The target is a transcription regulator from Lactobacillales, possibly a single domain of it: MNQQKRLLKIMEELKKKKSLSLRDIIELTNSSRDTARRDTIKLSDNNLVVRNYGGISLVNSFNKIDGYLDRTNNMTQIKKN

The starting binder is an antibody Fv: VH: QVQLVQSGAEVKKPGSSVKVSCKASGGYLSIIIISWVRQAPGQGLEWMGWILSVLGMTNYAQKFQGRVIITADESSNTAYMELNSLKSEDTAVYYCAKVGNLDDDDYSGESTVALYIWGQGTMVTVSS VL: DIVLTQTPLSLPVSLGDQASISCRSSQSLLNSNGNNLLHWYLQKPGQSPKLLIYKASNRLSGVPDRFSGSGSGTDFTLKISRVEAEDLGVYFCSQSLQGPLFTFGAGTKLELK

The predicted pose of the binder on its target:
Amino acid sequence: MNQQKRLLKIMEELKKKKSLSLRDIIELTNSSRDTARRDTIKLSDNNLVVRNYGGISLVNSFNKIDGYLDRTNNMTQIKKN
Amino acid sequence: QVQLVQSGAEVKKPGSSVKVSCKASGGYLSIIIISWVRQAPGQGLEWMGWILSVLGMTNYAQKFQGRVIITADESSNTAYMELNSLKSEDTAVYYCAKVGNLDDDDYSGESTVALYIWGQGTMVTVSS
Amino acid sequence: DIVLTQTPLSLPVSLGDQASISCRSSQSLLNSNGNNLLHWYLQKPGQSPKLLIYKASNRLSGVPDRFSGSGSGTDFTLKISRVEAEDLGVYFCSQSLQGPLFTFGAGTKLELK
């Protein structure tokens, strides 16, 4: 699993759970501790998560209610291959 | 490091639409927060909205709600800003900019952000 | 929305002068961790804005030390100890307390007398 796919998987899980431990990330991505740590740094460098004791959490502006806001607009705005 | 390259200048008629592209290199667009900011000639900077495609999230400034659509295409690593129902007042340079974390704040529930990587800008002229 | 008010809007100087630019916020820009989420940009003619100072007082790497930022809460200042020709342009303050939502001051044009 390349880094981009690991990062997407981590973010999808964070959307549900708001926080993940480093162990959670290792299990989720089937990766080494060093790989998981590098992935968390990449997400933090892009302002998606903050590092906290034992793991990461979504930045507060994304941590609230899952946008029920709505989100029908968001679904039509992302184009996939 | 991430770079943002925008599409070329456009001349448009009132009532038409424009779609500006912003291609990212050196990073994954899906995990990059892209803001759009415009600047009318001789005027200040005006934030228009942002997208974070991995979470399926967009947010638009009130002024542009209903006229602006911000999208992303993962396959081309490109973000887009479309502005509809153009008026002469929409004549401006349009920028995309990457939001970035500028400090290591490991134990904060909040992150420090600024617009530190900017595209080169796209001039859009609206005239009859 | 948070409103940022810059003064002056135009600042004519001679090279070598000290320059001082004010940014005032309609509400406090301190976050829960005590960081002031106020940033300064310089835009030269025909160029994109460039970040100079983040979190009120931190110079971005490569920014000369003649630039200094100060202030807290609602009142912020950018100072240039000795203006050089390369410093001319428009300076904007910006807030990111509602990040990733941003707002900007109207700008201060630093120009020769």

Binder residues carry HC for the heavy chain or LC for the light chain, and residues without a prefix belong to the target. Numbering runs sequentially along each chain. Every structure and binding effect described here is computed, and none is measured.

In the starting model, CDR-H1 and CDR-H2 cover a largely nonpolar patch formed by Leu7, Leu8 and Met11 on one target helix, together with Leu48 and Phe62. CDR-H3 meets a more polar stretch, running from Ser44 and Asp45 at the end of a helix, through Asn47 in a loop, to Arg51 on a strand. Each trial mutates the best design so far, called the template, and is compared with it.

## Trial 1

Q: What does HC Gly100Gln do in CDR-H3?

A: Predicted affinity rises, and this design becomes the template. Glycine only grazes Asp45, whereas glutamine reaches its backbone with a hydrogen bond. The binder also shifts: HC Ile31 leaves Leu43 and gains a backbone hydrogen bond to Asn46, while HC Ile33 meets Asn47. A neutral amide plausibly suits this helix end, where backbone groups are available for bonding.

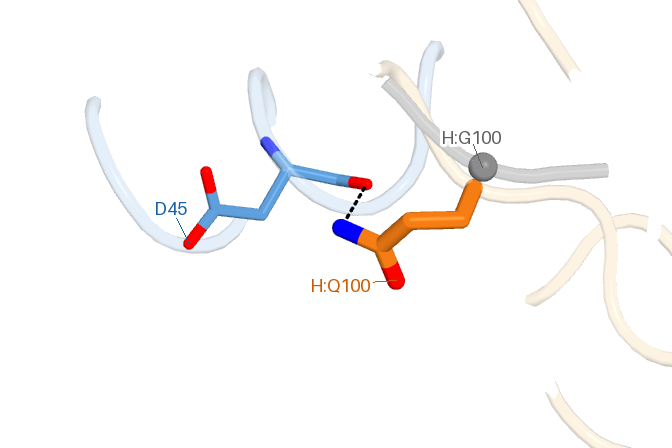
HC Gly100Gln beside target Asp45, with the old residue gray, the new one orange and the target blue. These views use one predicted model apiece and draw its polar contacts as dashes; the discussion ignores those that don't recur across predictions.

## Trial 2

Q: How does HC Gly109Asp, further along CDR-H3, fare?

A: Predicted affinity falls. Like glycine, aspartate only brushes Val50, and the backbone hydrogen bond from HC Ile31 to Asn46 disappears. The loop may give up flexibility for a charge that finds no partner.

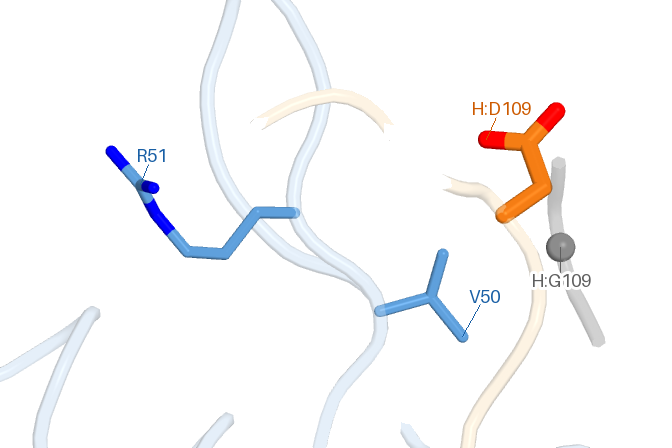
HC Gly109Asp with target Val50 and Arg51.

## Trial 3

Q: What follows from HC Ile51Pro in CDR-H2?

A: Predicted affinity falls sharply. The isoleucine has no consistent target contact, yet with proline the binder cannot be placed reliably. Proline restricts the backbone and removes its amide hydrogen, which may disturb the contacting neighbours HC Trp50 and HC Leu52.

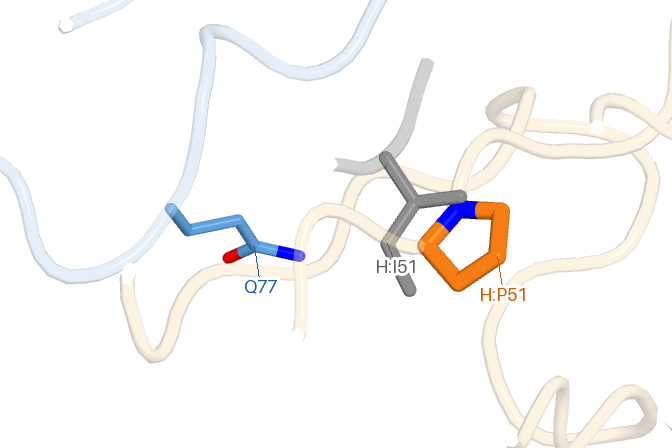
HC Ile51Pro with target Gln77.

## Trial 4

Q: What happens with an uncharged side chain, HC Gly109Asn?

A: Predicted affinity decreases. The pose moves, and a faint contact with Val50 becomes a faint one with Asn60. HC Tyr107 gains contact with Arg51, but HC Ile31 loses its bond to Asn46. Since aspartate and asparagine both cost something, glycine's small size or flexibility probably matters more than charge.

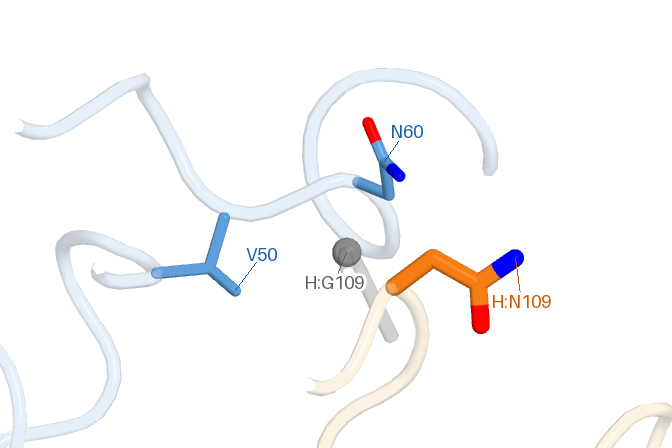
HC Gly109Asn with target Val50 and Asn60.

## Trial 5

Q: What is the effect of moving a side-chain branch in CDR-H2 with HC Leu55Ile?

A: Predicted affinity stays about level, and the template keeps leucine. Leucine lies against Met11, Lys15 and Phe62, while isoleucine retains only Phe62. New contacts may compensate: HC Tyr28 reaches Lys5 and forms a backbone hydrogen bond to Gln4, and HC Ile31 trades Leu48 for Met11.

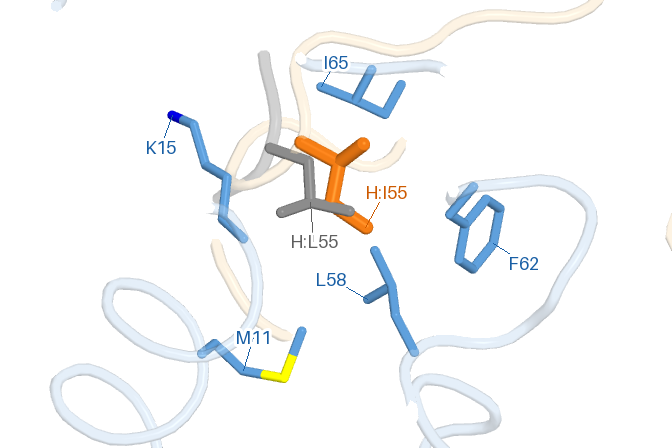
HC Leu55Ile with target Met11, Lys15 and Phe62.

## Trial 6

Q: How does the design respond to HC Thr58Pro in CDR-H2?

A: There is a large decrease in predicted affinity. Threonine only skims Asn73, and the proline variant has no dependable binding geometry. A distorted backbone seems a likelier cause than the loss of so light a contact.

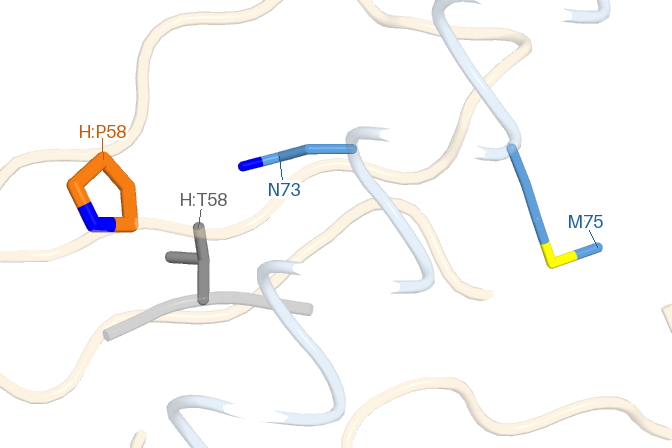
HC Thr58Pro with target Asn73 and Met75.

## Trial 7

Q: What about a nonpolar side chain next door, HC Asn59Ile?

A: Predicted affinity falls. Both residues rest against Leu69, but the binder moves. HC Ile31 loses its bond to Asn46, HC Ile33 leaves Asn47, and HC Asn101 loses its bond to the Ser44 backbone. New hydrogen bonds to Gln3 and Asn60 and a contact with Leu43 apparently do not repay these losses.

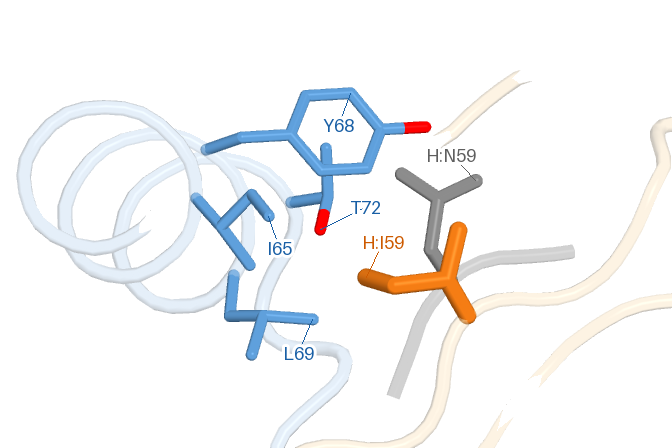
HC Asn59Ile with target Ile65, Tyr68, Leu69 and Thr72.

## Trial 8

Q: What does exchanging an amide for an acid, HC Asn101Asp, do in CDR-H3?

A: Predicted affinity falls steeply. Asparagine hydrogen-bonds to the Ser44 backbone, sits against Asp45 and Asn47, and pairs its own backbone with that of Asp45. The variant yields no trustworthy complex. Aspartate's side chain cannot donate a hydrogen bond and brings negative charge near Asp45, either of which could explain the loss.

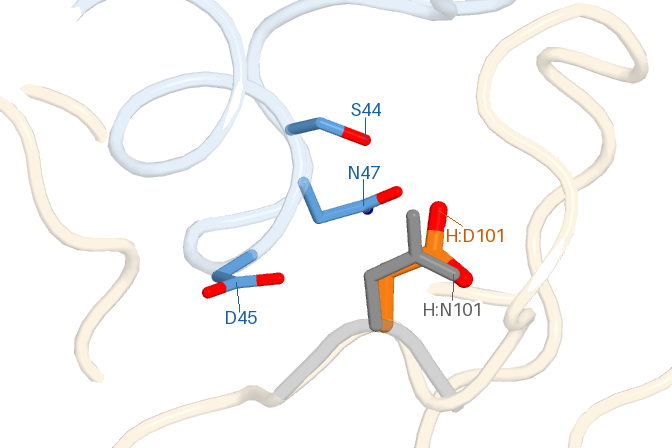
HC Asn101Asp laid onto the template's pose, with target Ser44, Asp45 and Asn47.

## Trial 9

Q: How does HC Gly56Arg play out in CDR-H2?

A: Predicted affinity decreases. Glycine hardly reaches Met75, whereas arginine lies against Ile78 and bonds to it backbone to backbone. The shifted binder also gains contacts with Gln3, Lys42 and Leu43, but HC Ile31 loses Asn46 and HC Ile33 loses Asn47. As in trial 7, those contacts seem worth more than their replacements.

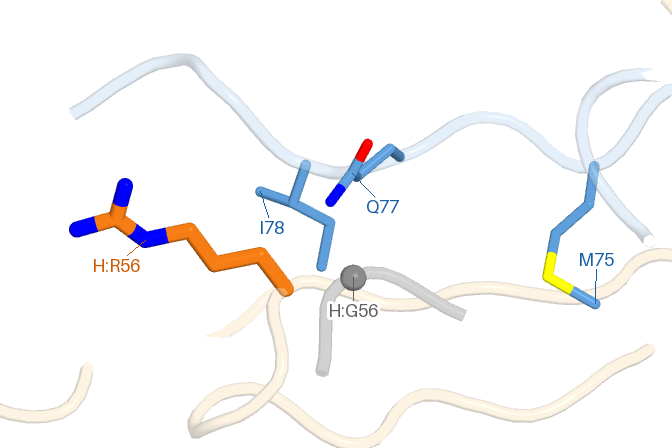
HC Gly56Arg with target Met75, Gln77 and Ile78.

## Trial 10

Q: What comes of a smaller side chain in CDR-H2, HC Trp50Val?

A: Predicted affinity is little changed, so the template stands. Valine contacts Phe62 as tryptophan does. In the adjusted pose, HC Leu55 trades Met11 and Phe62 for Leu58, and HC Ile31 moves from Leu48 to Met11. The large indole ring appears dispensable.

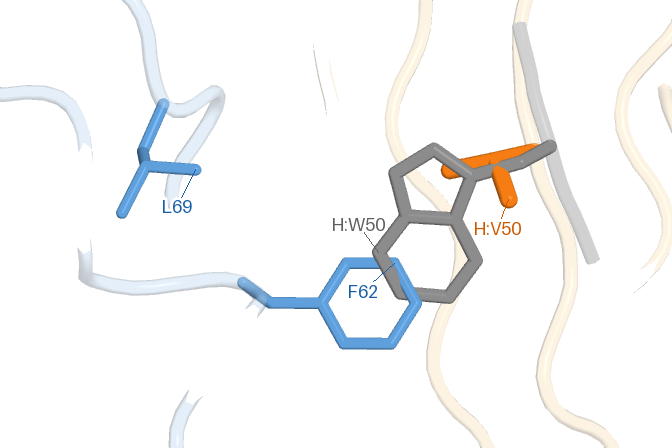
HC Trp50Val with target Phe62 and Leu69.

## Trial 11

Q: And what does shortening a side chain with HC Leu55Ala do?

A: Predicted affinity decreases greatly, and the model finds no convincing placement. Alanine's methyl group is probably too short to fill the space that leucine occupies among Met11, Lys15 and Phe62.

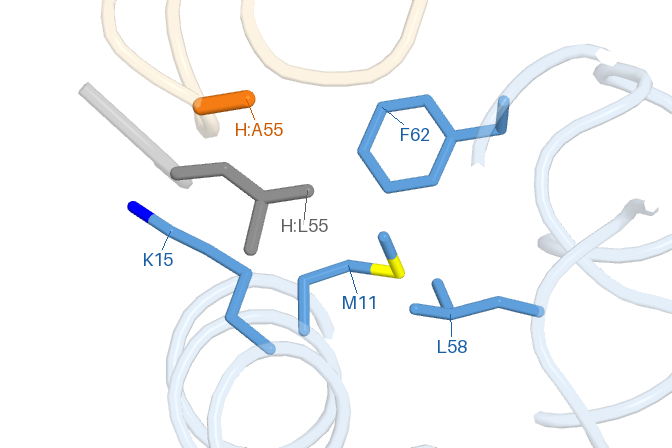
HC Leu55Ala with target Met11, Lys15, Leu58 and Phe62.

## Trial 12

Q: What does an added methyl group, HC Ser53Thr, do in CDR-H2?

A: Predicted affinity holds roughly steady, and the mutation is not carried forward. Neither residue makes a lasting target contact, so the methyl presumably has little to act on.

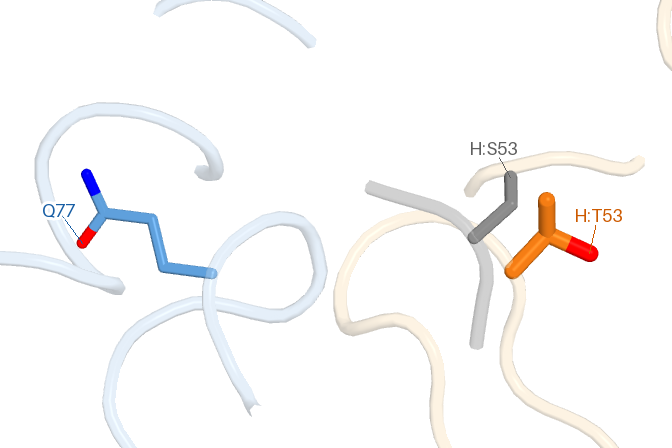
HC Ser53Thr with target Gln77.

## Trial 13

Q: How does HC Tyr28Ser in CDR-H1 compare with the template?

A: Predicted affinity is about the same, and tyrosine stays. Its contacts with Gln3, Gln4 and Leu7 give way to a backbone hydrogen bond to Gln4, and HC Ile31 leaves Leu48 as the pose shifts. The ring either contributes little or is compensated by the new bond.

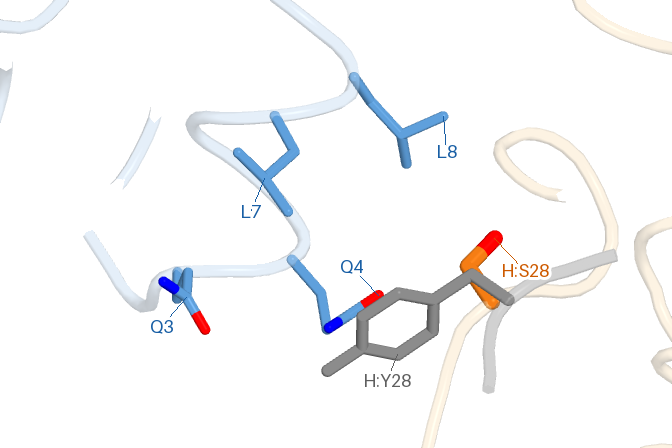
HC Tyr28Ser with target Gln3, Gln4, Leu7 and Leu8.

## Trial 14

Q: What happens when one aromatic replaces another in HC Trp50Tyr?

A: Predicted affinity increases greatly, making this the new template. Tyrosine keeps the Phe62 contact while the binder resettles: HC Tyr107 meets Arg51, HC Tyr28 gains a backbone hydrogen bond to Gln4, and HC Ile31 leaves Leu48. Tyrosine may fit Phe62 better than bulkier tryptophan or smaller valine. All three touch it, however, so the contacts alone do not explain so large a gain.

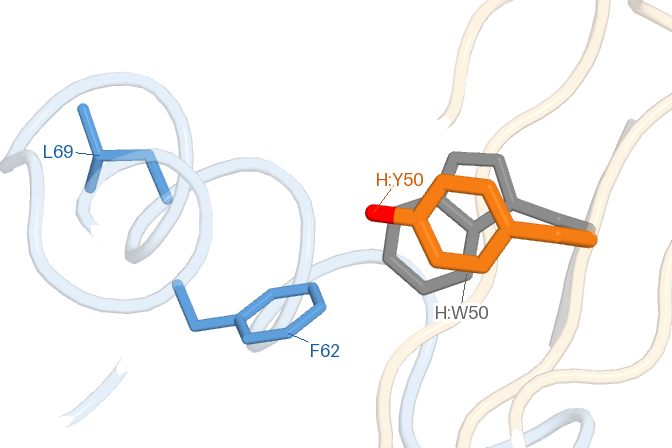
HC Trp50Tyr with target Phe62 and Leu69.

## Trial 15

Q: What does LC Pro100Tyr bring to CDR-L3?

A: Predicted affinity falls a long way. Proline only grazes Ser61, while tyrosine, in a shifted pose, touches Phe62 and hydrogen-bonds to the side chain and backbone of Asn47. These added contacts do not explain the result. Proline may hold a loop shape that the interface needs.

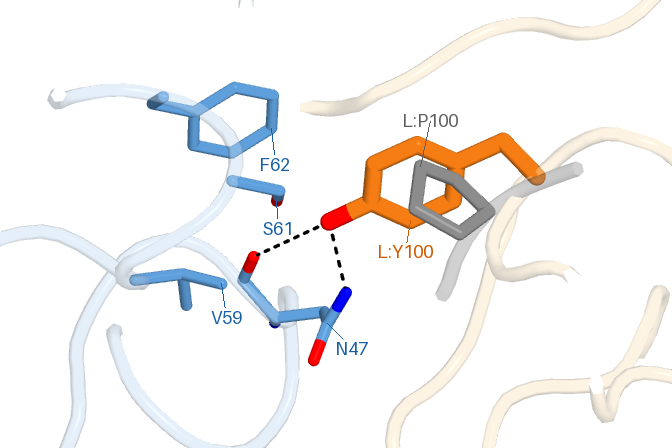
LC Pro100Tyr with target Asn47, Val59, Ser61 and Phe62.

## Trial 16

Q: Where does HC Leu55Val leave the design?

A: Predicted affinity decreases sharply. Valine keeps Lys15 but loses Met11 and Phe62. Together with the tolerated isoleucine and the costly alanine, both tried on the previous template, this suggests that the position needs a nonpolar side chain of leucine's size.

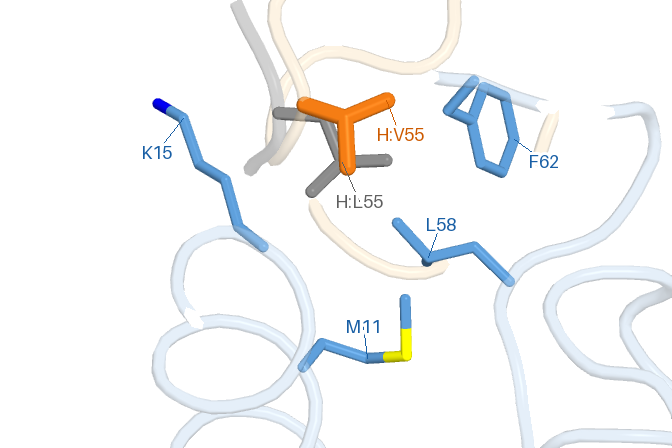
HC Leu55Val with target Met11, Lys15, Leu58 and Phe62.

## Trial 17

Q: What is the result of HC Ser111Asn in CDR-H3?

A: Predicted affinity increases, and the mutation joins the template. Asparagine preserves serine's hydrogen bond to Asn47 and also bonds to the Val49 backbone, so its longer amide seems suited to bridging loop and strand. Elsewhere, LC Pro100 meets Phe62, HC Ile31 exchanges Leu8 for Leu48, and HC Tyr28 loses its bond to Gln4.

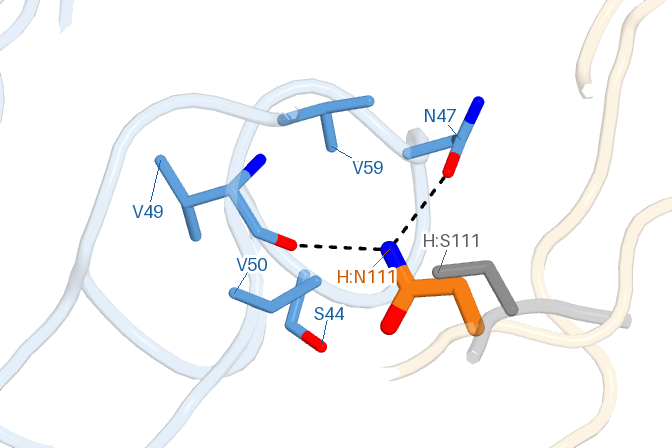
HC Ser111Asn with target Asn47, Val49 and Val50.

## Trial 18

Q: How does an aromatic ring fare at the same position, HC Asn111Tyr?

A: There is a large fall in predicted affinity. Tyrosine lies against Val50 and bonds to the Arg51 backbone, but gives up Asn47 and Val49. The binder shifts, gaining contacts at Leu7 and Lys15, while HC Asn101 no longer rests against Ser44 and LC Pro100 leaves Phe62. The ring is probably too large for the arrangement that serine and asparagine allow.

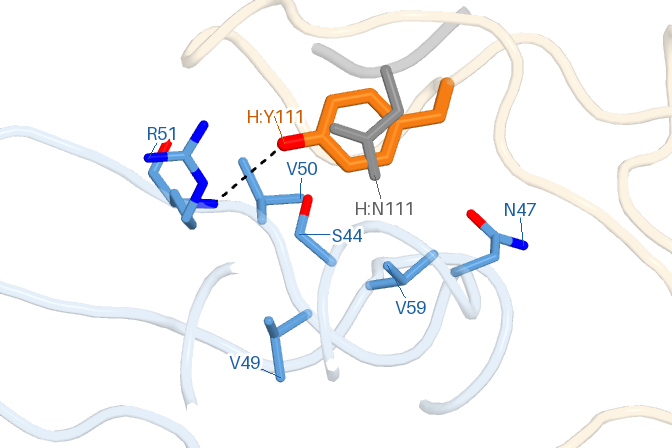
HC Asn111Tyr with target Asn47, Val49, Val50 and Arg51.

## What the target wants

The best design is that of trial 17, HC Trp50Tyr + HC Gly100Gln + HC Ser111Asn, with predicted affinity far above the start and a confidently modelled interface.

Its sequence is: VH: QVQLVQSGAEVKKPGSSVKVSCKASGGYLSIIIISWVRQAPGQGLEWMGYILSVLGMTNYAQKFQGRVIITADESSNTAYMELNSLKSEDTAVYYCAKVQNLDDDDYSGENTVALYIWGQGTMVTVSS VL: DIVLTQTPLSLPVSLGDQASISCRSSQSLLNSNGNNLLHWYLQKPGQSPKLLIYKASNRLSGVPDRFSGSGSGTDFTLKISRVEAEDLGVYFCSQSLQGPLFTFGAGTKLELK

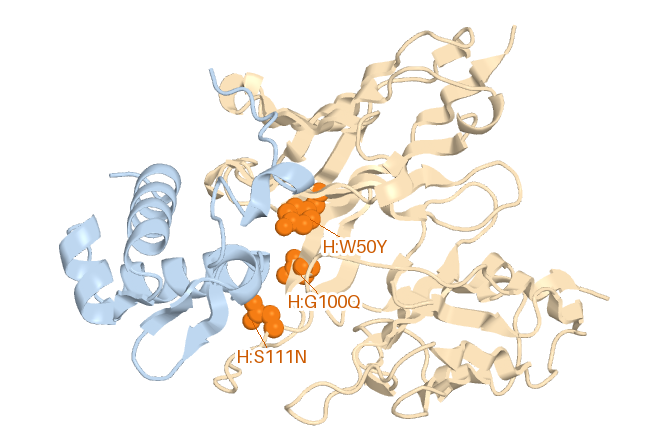
The final complex, with the target pale blue, the binder pale orange and the side chains that differ from the start as orange spheres.

On the nonpolar patch, the predictions favor tyrosine at HC 50 against Phe62 and a leucine-sized side chain at HC 55 among Met11, Lys15 and Phe62. HC Ile31, HC Ile33, HC Leu52, HC Val54 and HC Met57 complete the cover, though no trial mutates them.

Along the polar stretch, they favor neutral amides that bond to the target's backbone: HC Gln100 to Asp45, HC Asn101 to Ser44, and HC Asn111 to Val49 while it also holds Asn47.

They disfavor an acid at HC 101, a bulky ring at HC 111, a shorter side chain at HC 55, and proline at HC 51 or HC 58. They also favor keeping HC Gly56, HC Gly109 and LC Pro100, which may matter more for the shape they give their loops than for what they touch.